Side-chain requirements of a minibinder against a bacterial LAGLIDADG protein

The target was a bacterial homing endonuclease LAGLIDADG domain-containing protein with the sequence: MAIIRNAETIEAAKTLLRSYYERNGCIRFRQDQPEKGRLGGVELRFIVGNMNERREVSNALKVLSIPHGRVYRKQPTRRQWVVPLYTRVNIVRLLQLVQPENHENLLQRIQEIIKRKSKSESKLLDQN

The starting design was a 71-residue minibinder with the sequence: NTVYYDPDDDWYYVYVEYEGKTYKALKFNGKYDDGEPDDVYAYYPYDYDDDDVDDDVMDAVADIADAIFNQ

The two are predicted to dock like this:
């Protein structure tokens, strides 16, 4: 019932999330839509195959104090659920804490998005 | 009934009041870099430690959010 947070449970949560991410996790990048003034963002997904795995991922994220979005079914005909992270802040925290394979490259790509968005904001201010 | 845009994370959002709590519901309405469309509603309770939010509540919040996004 209550989430227990100590060094042992924190390390167990990191190990569990690393295993799930490396099994079938991914990061998705969205296309820029310059006609709408939108620069694309980032999403991270854990893909799980049953309710026990859903619960384990959600609980491990809670142990690490990382909120996630609504768990949803990927397709109505498949036993696959998605546990998503929708914000770059929480995705960066996950990658830094869990350190899955290739996390440094993923963090670099996210930093490039942050820099691009900051440059776009500076340009708008200069035009005012 | 205000629709907001988050330029940092590239999604639209609304606030939904339901049974004394405020939820943030998201809408992307875009494409991933592989060309797949994304029209996803998501929510965060502001209190991420709230373990009691069930699927019926989430469905109700999603319905309210959909009505706001489509007005």
């Amino acid at each position: 019932m209550a989430i227990i947070r100590n060094a042992e449970t924190i390390e167990a949560a990191k190990t569990l999330l690393r295993s799930y991410y490396e099994r079938n996790g991914c990061i998705r990048f969205r296309q820029d839509q310059p006609e709408k003034g939108r620069l694309g963002g980032v999403e991270l997904r854990f893909i799980v195959g049953n309710m026990n795995e859903r619960r384990e991922v959600s609980n491990a994220l809670k142990v690490l104090s990382i909120p996630h979005g609504r768990v949803y079914r990927k397709q109505p005909t498949r036993r696959q659920w998605v546990v998503p992270l929708y914000t770059r802040v929480n995705i960066v925290r996950l990658l830094q804490l869990v350190q899955p394979e290739n996390h440094e490259n993923l963090l670099q790509r996210i930093q490039e998005i942050i820099k691009r968005k900051s440059k776009s904001e500076s340009k708008l201010l200069d035009q005012n | 009934n205000t629709v907001y845009y988050d330029p940092d994370d590239d999604w639209y959002y609304v606030y939904v009041e339901y049974e004394g709590k405020t939820y943030k519901a998201l809408k992307f309405n875009g494409k991933y870099d592989d060309g797949e469309p994304d029209d996803v509603y998501a929510y965060y309770p502001y209190d991420y430690d709230d373990d009691d939010v069930d699927d019926d509540v989430m469905d109700a919040v999603a319905d309210i959010a959909d009505a706001i996004f489509n007005q």

The site was rich in arginine, and the binder met it with aspartates. Binder Asp8 paired with target Arg88, Asp10 with target Arg30 and Arg38, Asp34 with target Arg28, and Asp59 with target Arg70. The target's Tyr86 offered an aromatic surface to binder Leu26, Phe28, Ala42 and Tyr44. All structures and outcomes described here came from computation rather than experiment.

The first candidate, W11M+L26Q+D49S+D55N, was predicted to interact less strongly than the starting design. In the binder's strands, Trp11 had hydrogen bonded to the backbone of target Tyr86 while Leu26 lay against that residue. Binder Asp55 had paired with target Arg54, whereas Asp49 had no regular partner. The variant could not be placed reliably on the target, so the responsible mutation remained unknown.

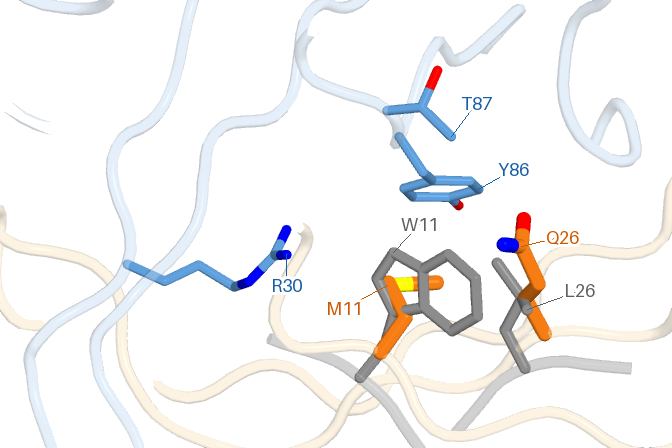
W11M and L26Q near target Arg30, Tyr86 and Thr87, with old side chains in gray, new ones in orange and target residues in blue. In every panel, a dashed line is a polar contact in that particular model; the discussion ignores those that don't recur across predictions.

With D9Q+D10W+Y32D+G35T, binding was expected to be severely compromised. No dependable complex emerged, but tryptophan could not have reproduced the salt bridges of binder Asp10. Binder Tyr32 had also rested against target Arg28, Arg30 and Glu43, and an aspartate there might have repelled the glutamate. The accompanying loop mutations could have contributed too.

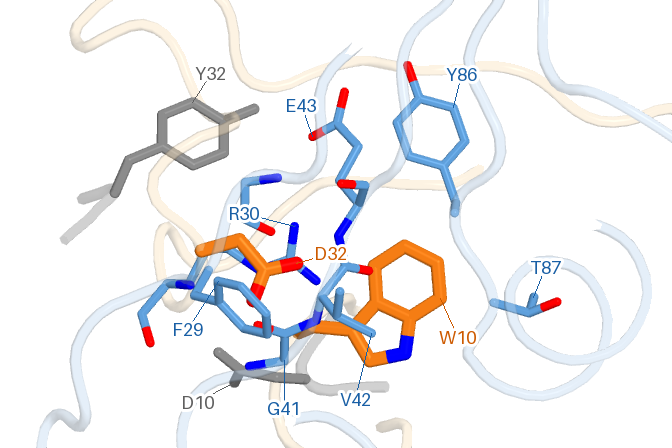
Y32D and D10W superimposed on the earlier pose, near target Arg28, Arg30, Gly41 and Glu43.

K31L+D33L+A42K was expected to lower affinity sharply. Binder loop residues Lys31 and Asp33 had made backbone hydrogen bonds with target Gln31 and Phe29, and binder Ala42 had adjoined target Tyr86. The new binding mode was uncertain, though leucines may have disturbed the polar loop, and lysine may have been poorly suited to so basic a site.

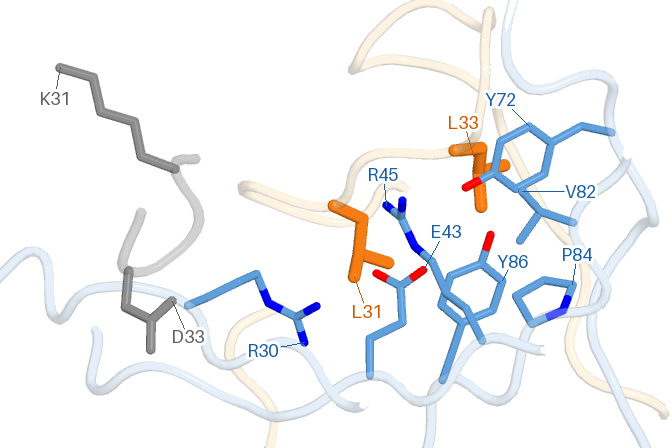
D33L and K31L superimposed on the earlier pose, with target Arg30, Glu43, Arg45 and Tyr86.

Once the binder acquired W11Y, the modelled complex was more stable, and the mutation was carried forward. The smaller ring, in the second strand, lost the hydrogen bond to target Tyr86 and only grazed it and Thr87. Neighbouring binder Asp10, however, gained hydrogen bonds to target Arg30 and Gly41, while binder Tyr32 and Asp33 lost some contacts. The benefit may therefore have been indirect, arising from better seating of Asp10.

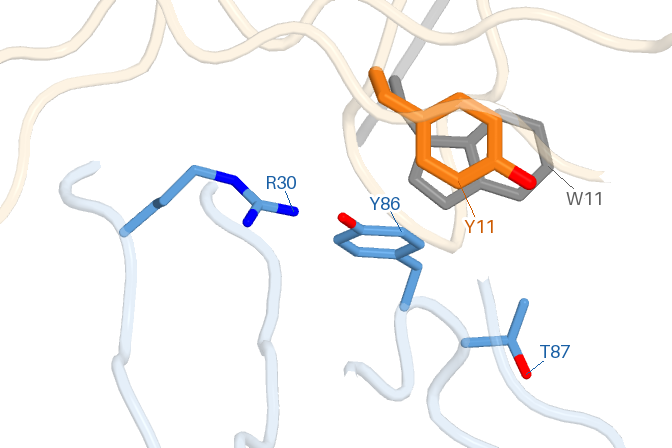
W11Y beside target Arg30, Tyr86 and Thr87.

The computed interaction of D9E+K31Y+M58I was far weaker than that of the best design so far. Binder Asp9 had fitted against target Thr87 and hydrogen bonded to the backbone of Arg88, a geometry that the longer glutamate might not preserve. Binder Lys31 had touched target Gln31 and Gln33, and Met58 had met target Arg70. Without a trustworthy structure, these possible losses could not be separated.

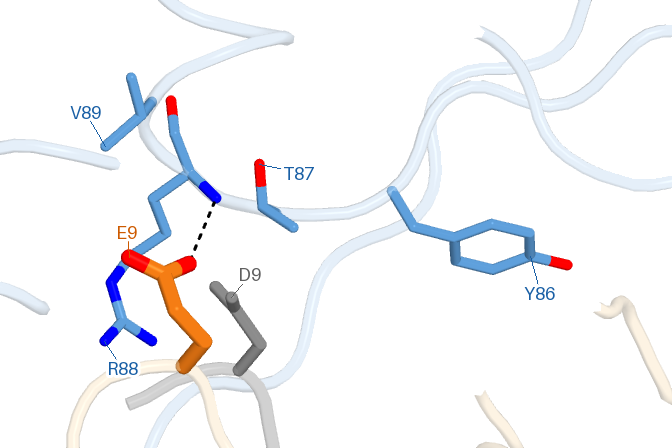
D9E beside target Tyr86, Thr87, Arg88 and Val89.

Binding was predicted to improve with D9N+A42L+D56E, and all three mutations were retained. Binder Asn9 preserved the aspartate's contacts with target Arg30, Thr87 and Arg88, suggesting that they required no charge. In the fourth strand, position 42 left target Tyr86, and the leucine lay against target Arg70 with a hydrogen bond between their backbones. Binder Tyr41 gained packing against target Tyr72 and Tyr86, while position 56 stayed out of contact. This rearrangement was a plausible source of the gain, although no mutation was tested alone.

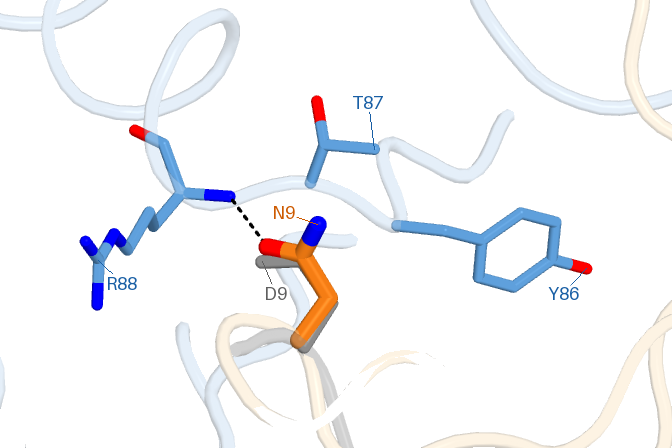
D9N beside target Tyr86, Thr87 and Arg88.

D8V+N9D+L42Y+N70D was expected to reduce affinity greatly, and its placement on the target was unresolved. Valine removed the charge that binder Asp8 had offered target Arg88, and tyrosine added bulk where binder Leu42 had met target Arg70. These seemed likelier causes than the restored Asp9, which earlier complexes had accommodated, or the loss of binder Asn70, which had no persistent contact.

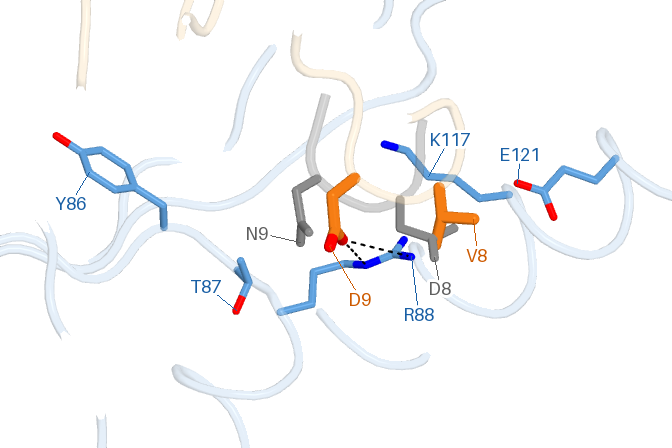
N9D and D8V near target Thr87, Arg88, Lys117 and Glu121.

With P7M+Y48V+D51G+A67E, the complex was computed to be more stable, and this candidate became the best design so far. Binder Met7 kept the backbone hydrogen bond that proline had made to target Lys117. Binder loop residues Tyr48 and Asp51 had only brushed target Lys62 and Arg55, and their replacements made no lasting contact, nor did helical position 67 before or after. The contacts did not explain the improvement.

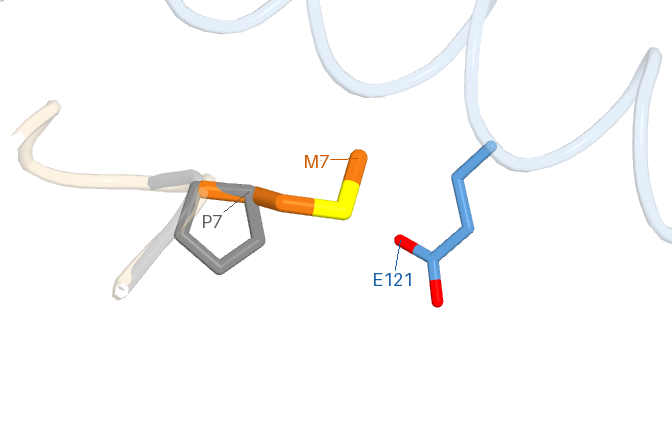
P7M with target Glu121.

The L26F+F28Y+D34E variant lost much of its predicted interaction strength relative to the best design so far. Binder Leu26 and Phe28 had both leaned on target Tyr86, and Asp34 had paired with target Arg28. Each mutation broadly conserved the chemistry but enlarged the side chain, so crowding was possible, although no reliable complex was available to show it.

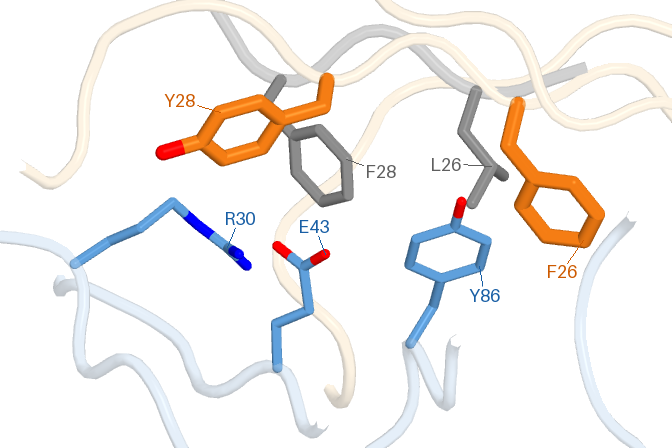
F28Y and L26F superimposed on the earlier pose, near target Arg30, Glu43 and Tyr86.

With F28M alone, binding was predicted to be compromised. Methionine in this binder loop kept the backbone hydrogen bond to target Arg38 and the packing against Tyr86, but no longer lay against target Arg30. Binder Tyr5 also lost its hydrogen bond to target Arg38. The flat phenyl ring apparently engaged the arginine and the tyrosine together better than a flexible chain could.

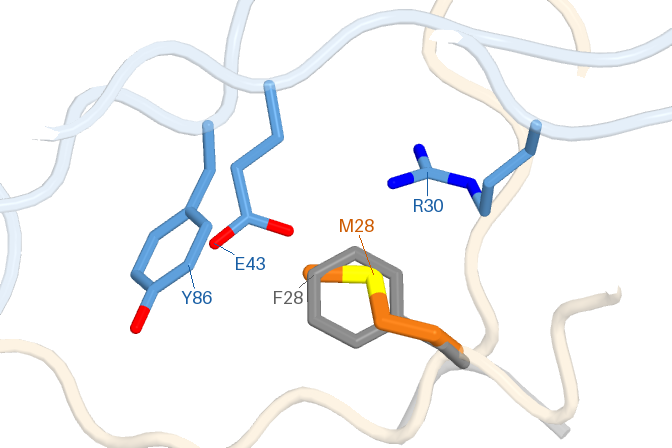
F28M near target Arg30, Glu43 and Tyr86.

D59L in the binder helix was expected to lower affinity substantially. The aspartate had formed a salt bridge with target Arg70, whereas leucine found no stable partner. Elsewhere, binder Asp8 came near the similarly charged target Glu121. This single mutation suggested that the ion pair with Arg70 was important and that a hydrophobic side chain could not replace it.

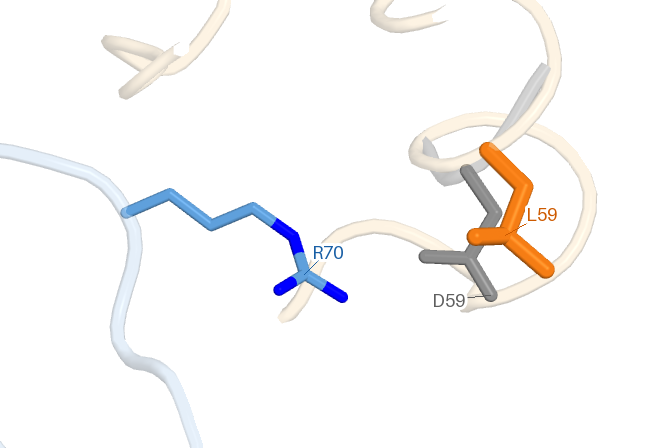
D59L beside target Arg70.

The complex carrying D10K+F28Q+K31Y+Y44Q was predicted to be far less stable, and no convincing arrangement was found for it. Lysine reversed the charge facing target Arg30 and Arg38, probably turning attraction into repulsion. The glutamines also removed the rings of binder Phe28 and Tyr44, the latter by now lying against target Arg70, so the charge reversal could not be held solely responsible.

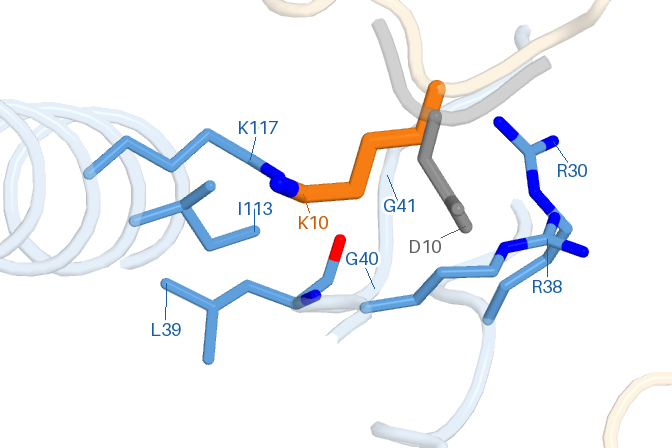
D10K superimposed on the earlier pose, near target Arg30, Arg38, Gly40 and Lys117.

The modelled interaction of D8E+K31S+Y44W fell far below that of the best design so far. Binder Glu8 kept the salt bridge to target Arg88 but approached the acidic target Glu121, and Ser31 only skimmed the target glutamines that lysine had lain against. Binder Trp44 lost both the packing against target Arg70 and the hydrogen bond to the backbone of Val71. Hydrogen bonds to target Arg38 disappeared as well, suggesting damage spread across the interface.

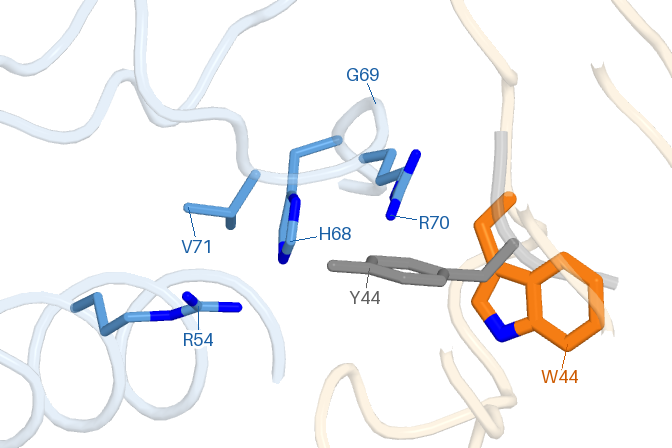
Y44W near target His68, Gly69, Arg70 and Val71.

Binding was expected to suffer with Y44L. Leucine in this binder loop still rested against target Arg70 but had no hydroxyl to offer the backbone of target Val71. Since no other contact changed, the missing hydrogen bond was the simplest explanation.

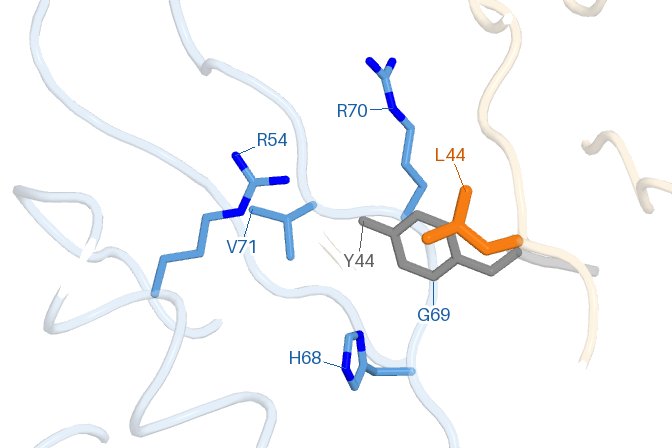
Y44L near target His68, Gly69, Arg70 and Val71.

D10N+K31R+E36D was predicted to cause a large drop in affinity. Binder Asn10 stayed beside target Gly40 but lacked the salt bridges to Arg30 and Arg38. Binder Glu36 had reached both target Arg28 and Arg45, whereas the shorter aspartate reached only Arg28. New backbone hydrogen bonds from binder Arg31 and Asp33 to target Gln31 and Phe29 evidently did not compensate for these and other losses.

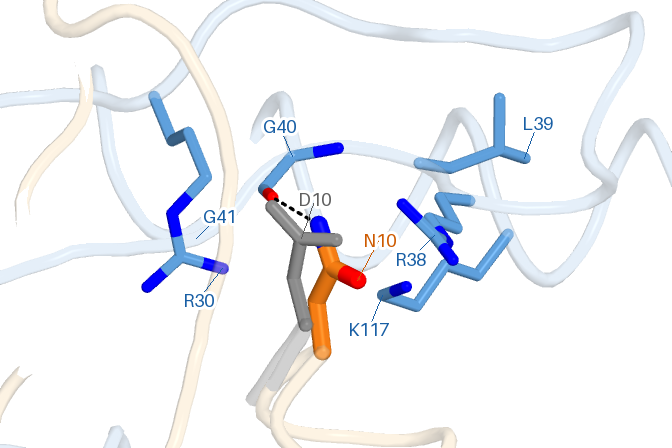
D10N near target Arg30, Arg38, Gly40 and Gly41.

When the binder acquired D10G, the computed complex was much less stable. Glycine gave up the salt bridges to target Arg30 and Arg38 and the close fit against Gly40 and Gly41. The binder shifted, and its Tyr5 and Phe28 lost their hydrogen bonds to target Arg38, although others formed elsewhere. Asp10 thus appeared to anchor its surroundings, consistent with the poor showing of every candidate that replaced it.

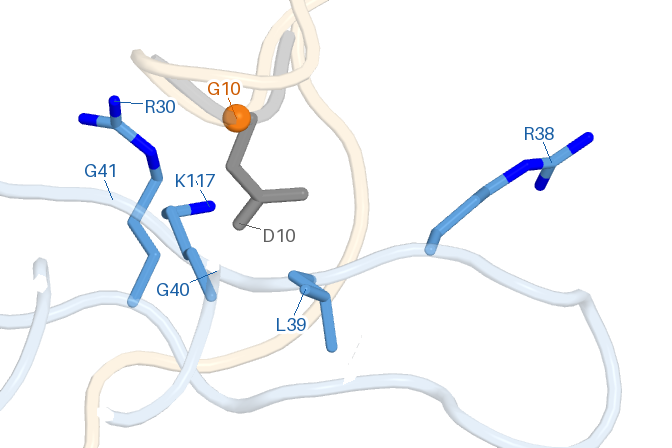
D10G near target Arg30, Arg38, Gly40 and Gly41.

The Y5E+M7Q+D59E variant was predicted to interact far more weakly than the best design so far. Binder Tyr5, in the first strand, had both lain against and hydrogen bonded to target Arg38, while Met7 had bonded to target Lys117 through its backbone. Losing the ring or lengthening the acid facing target Arg70 might have been responsible, but the complex was too uncertain to tell.

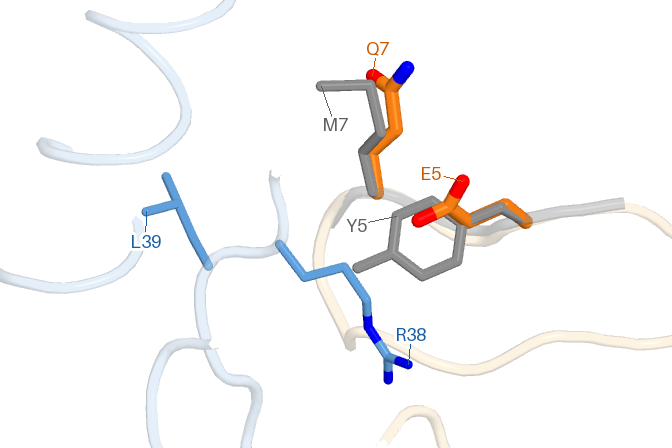
Y5E and M7Q superimposed on the earlier pose, near target Arg38 and Leu39.

The best design overall combined P7M+D9N+W11Y+A42L+Y48V+D51G+D56E+A67E. Its interface was modelled with confidence, and it was predicted to bind far better than the starting design. Its sequence was: NTVYYDMDNDYYYVYVEYEGKTYKALKFNGKYDDGEPDDVYLYYPYDVDDGDVDDEVMDAVADIADEIFNQ

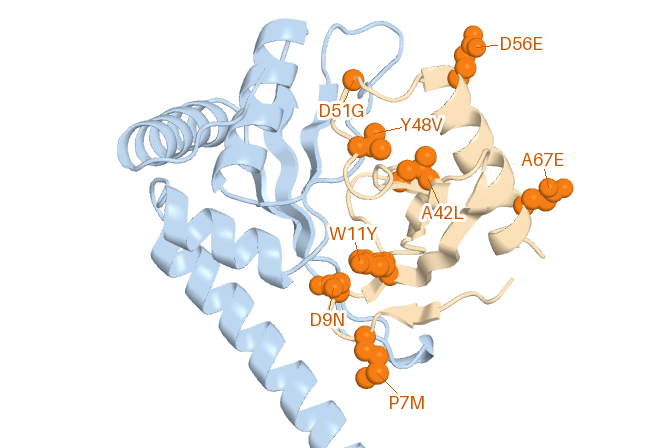
The final complex, with the target in pale blue, the binder in pale orange and side chains that differ from the start as orange spheres.

Taken together, the predictions favored a binder that meets this target's arginines with precisely placed carboxylates. Single mutations gave the clearest support to binder Asp10, facing target Arg30 and Arg38, and binder Asp59, facing target Arg70. Binder Asp8, Asp34 and Glu36 extended the pattern to target Arg88, Arg28 and Arg45, although they were changed only in combinations. At binder position 9, which bonded to the target backbone, a short neutral amide sufficed.

The predictions also favored aromatic rings of a particular size: Phe28 against target Arg30 and Tyr86, Tyr44 against target Arg70 and Val71, and tyrosine over tryptophan at binder position 11. Leucine at binder position 42 belonged to a favorable combination. The changes to avoid were removing the anchoring charges and exchanging Phe28 or Tyr44 for nonaromatic side chains. Less certainly, the predictions also discouraged enlarging residues that already fitted, since every candidate that lengthened an interface aspartate to glutamate fared much worse.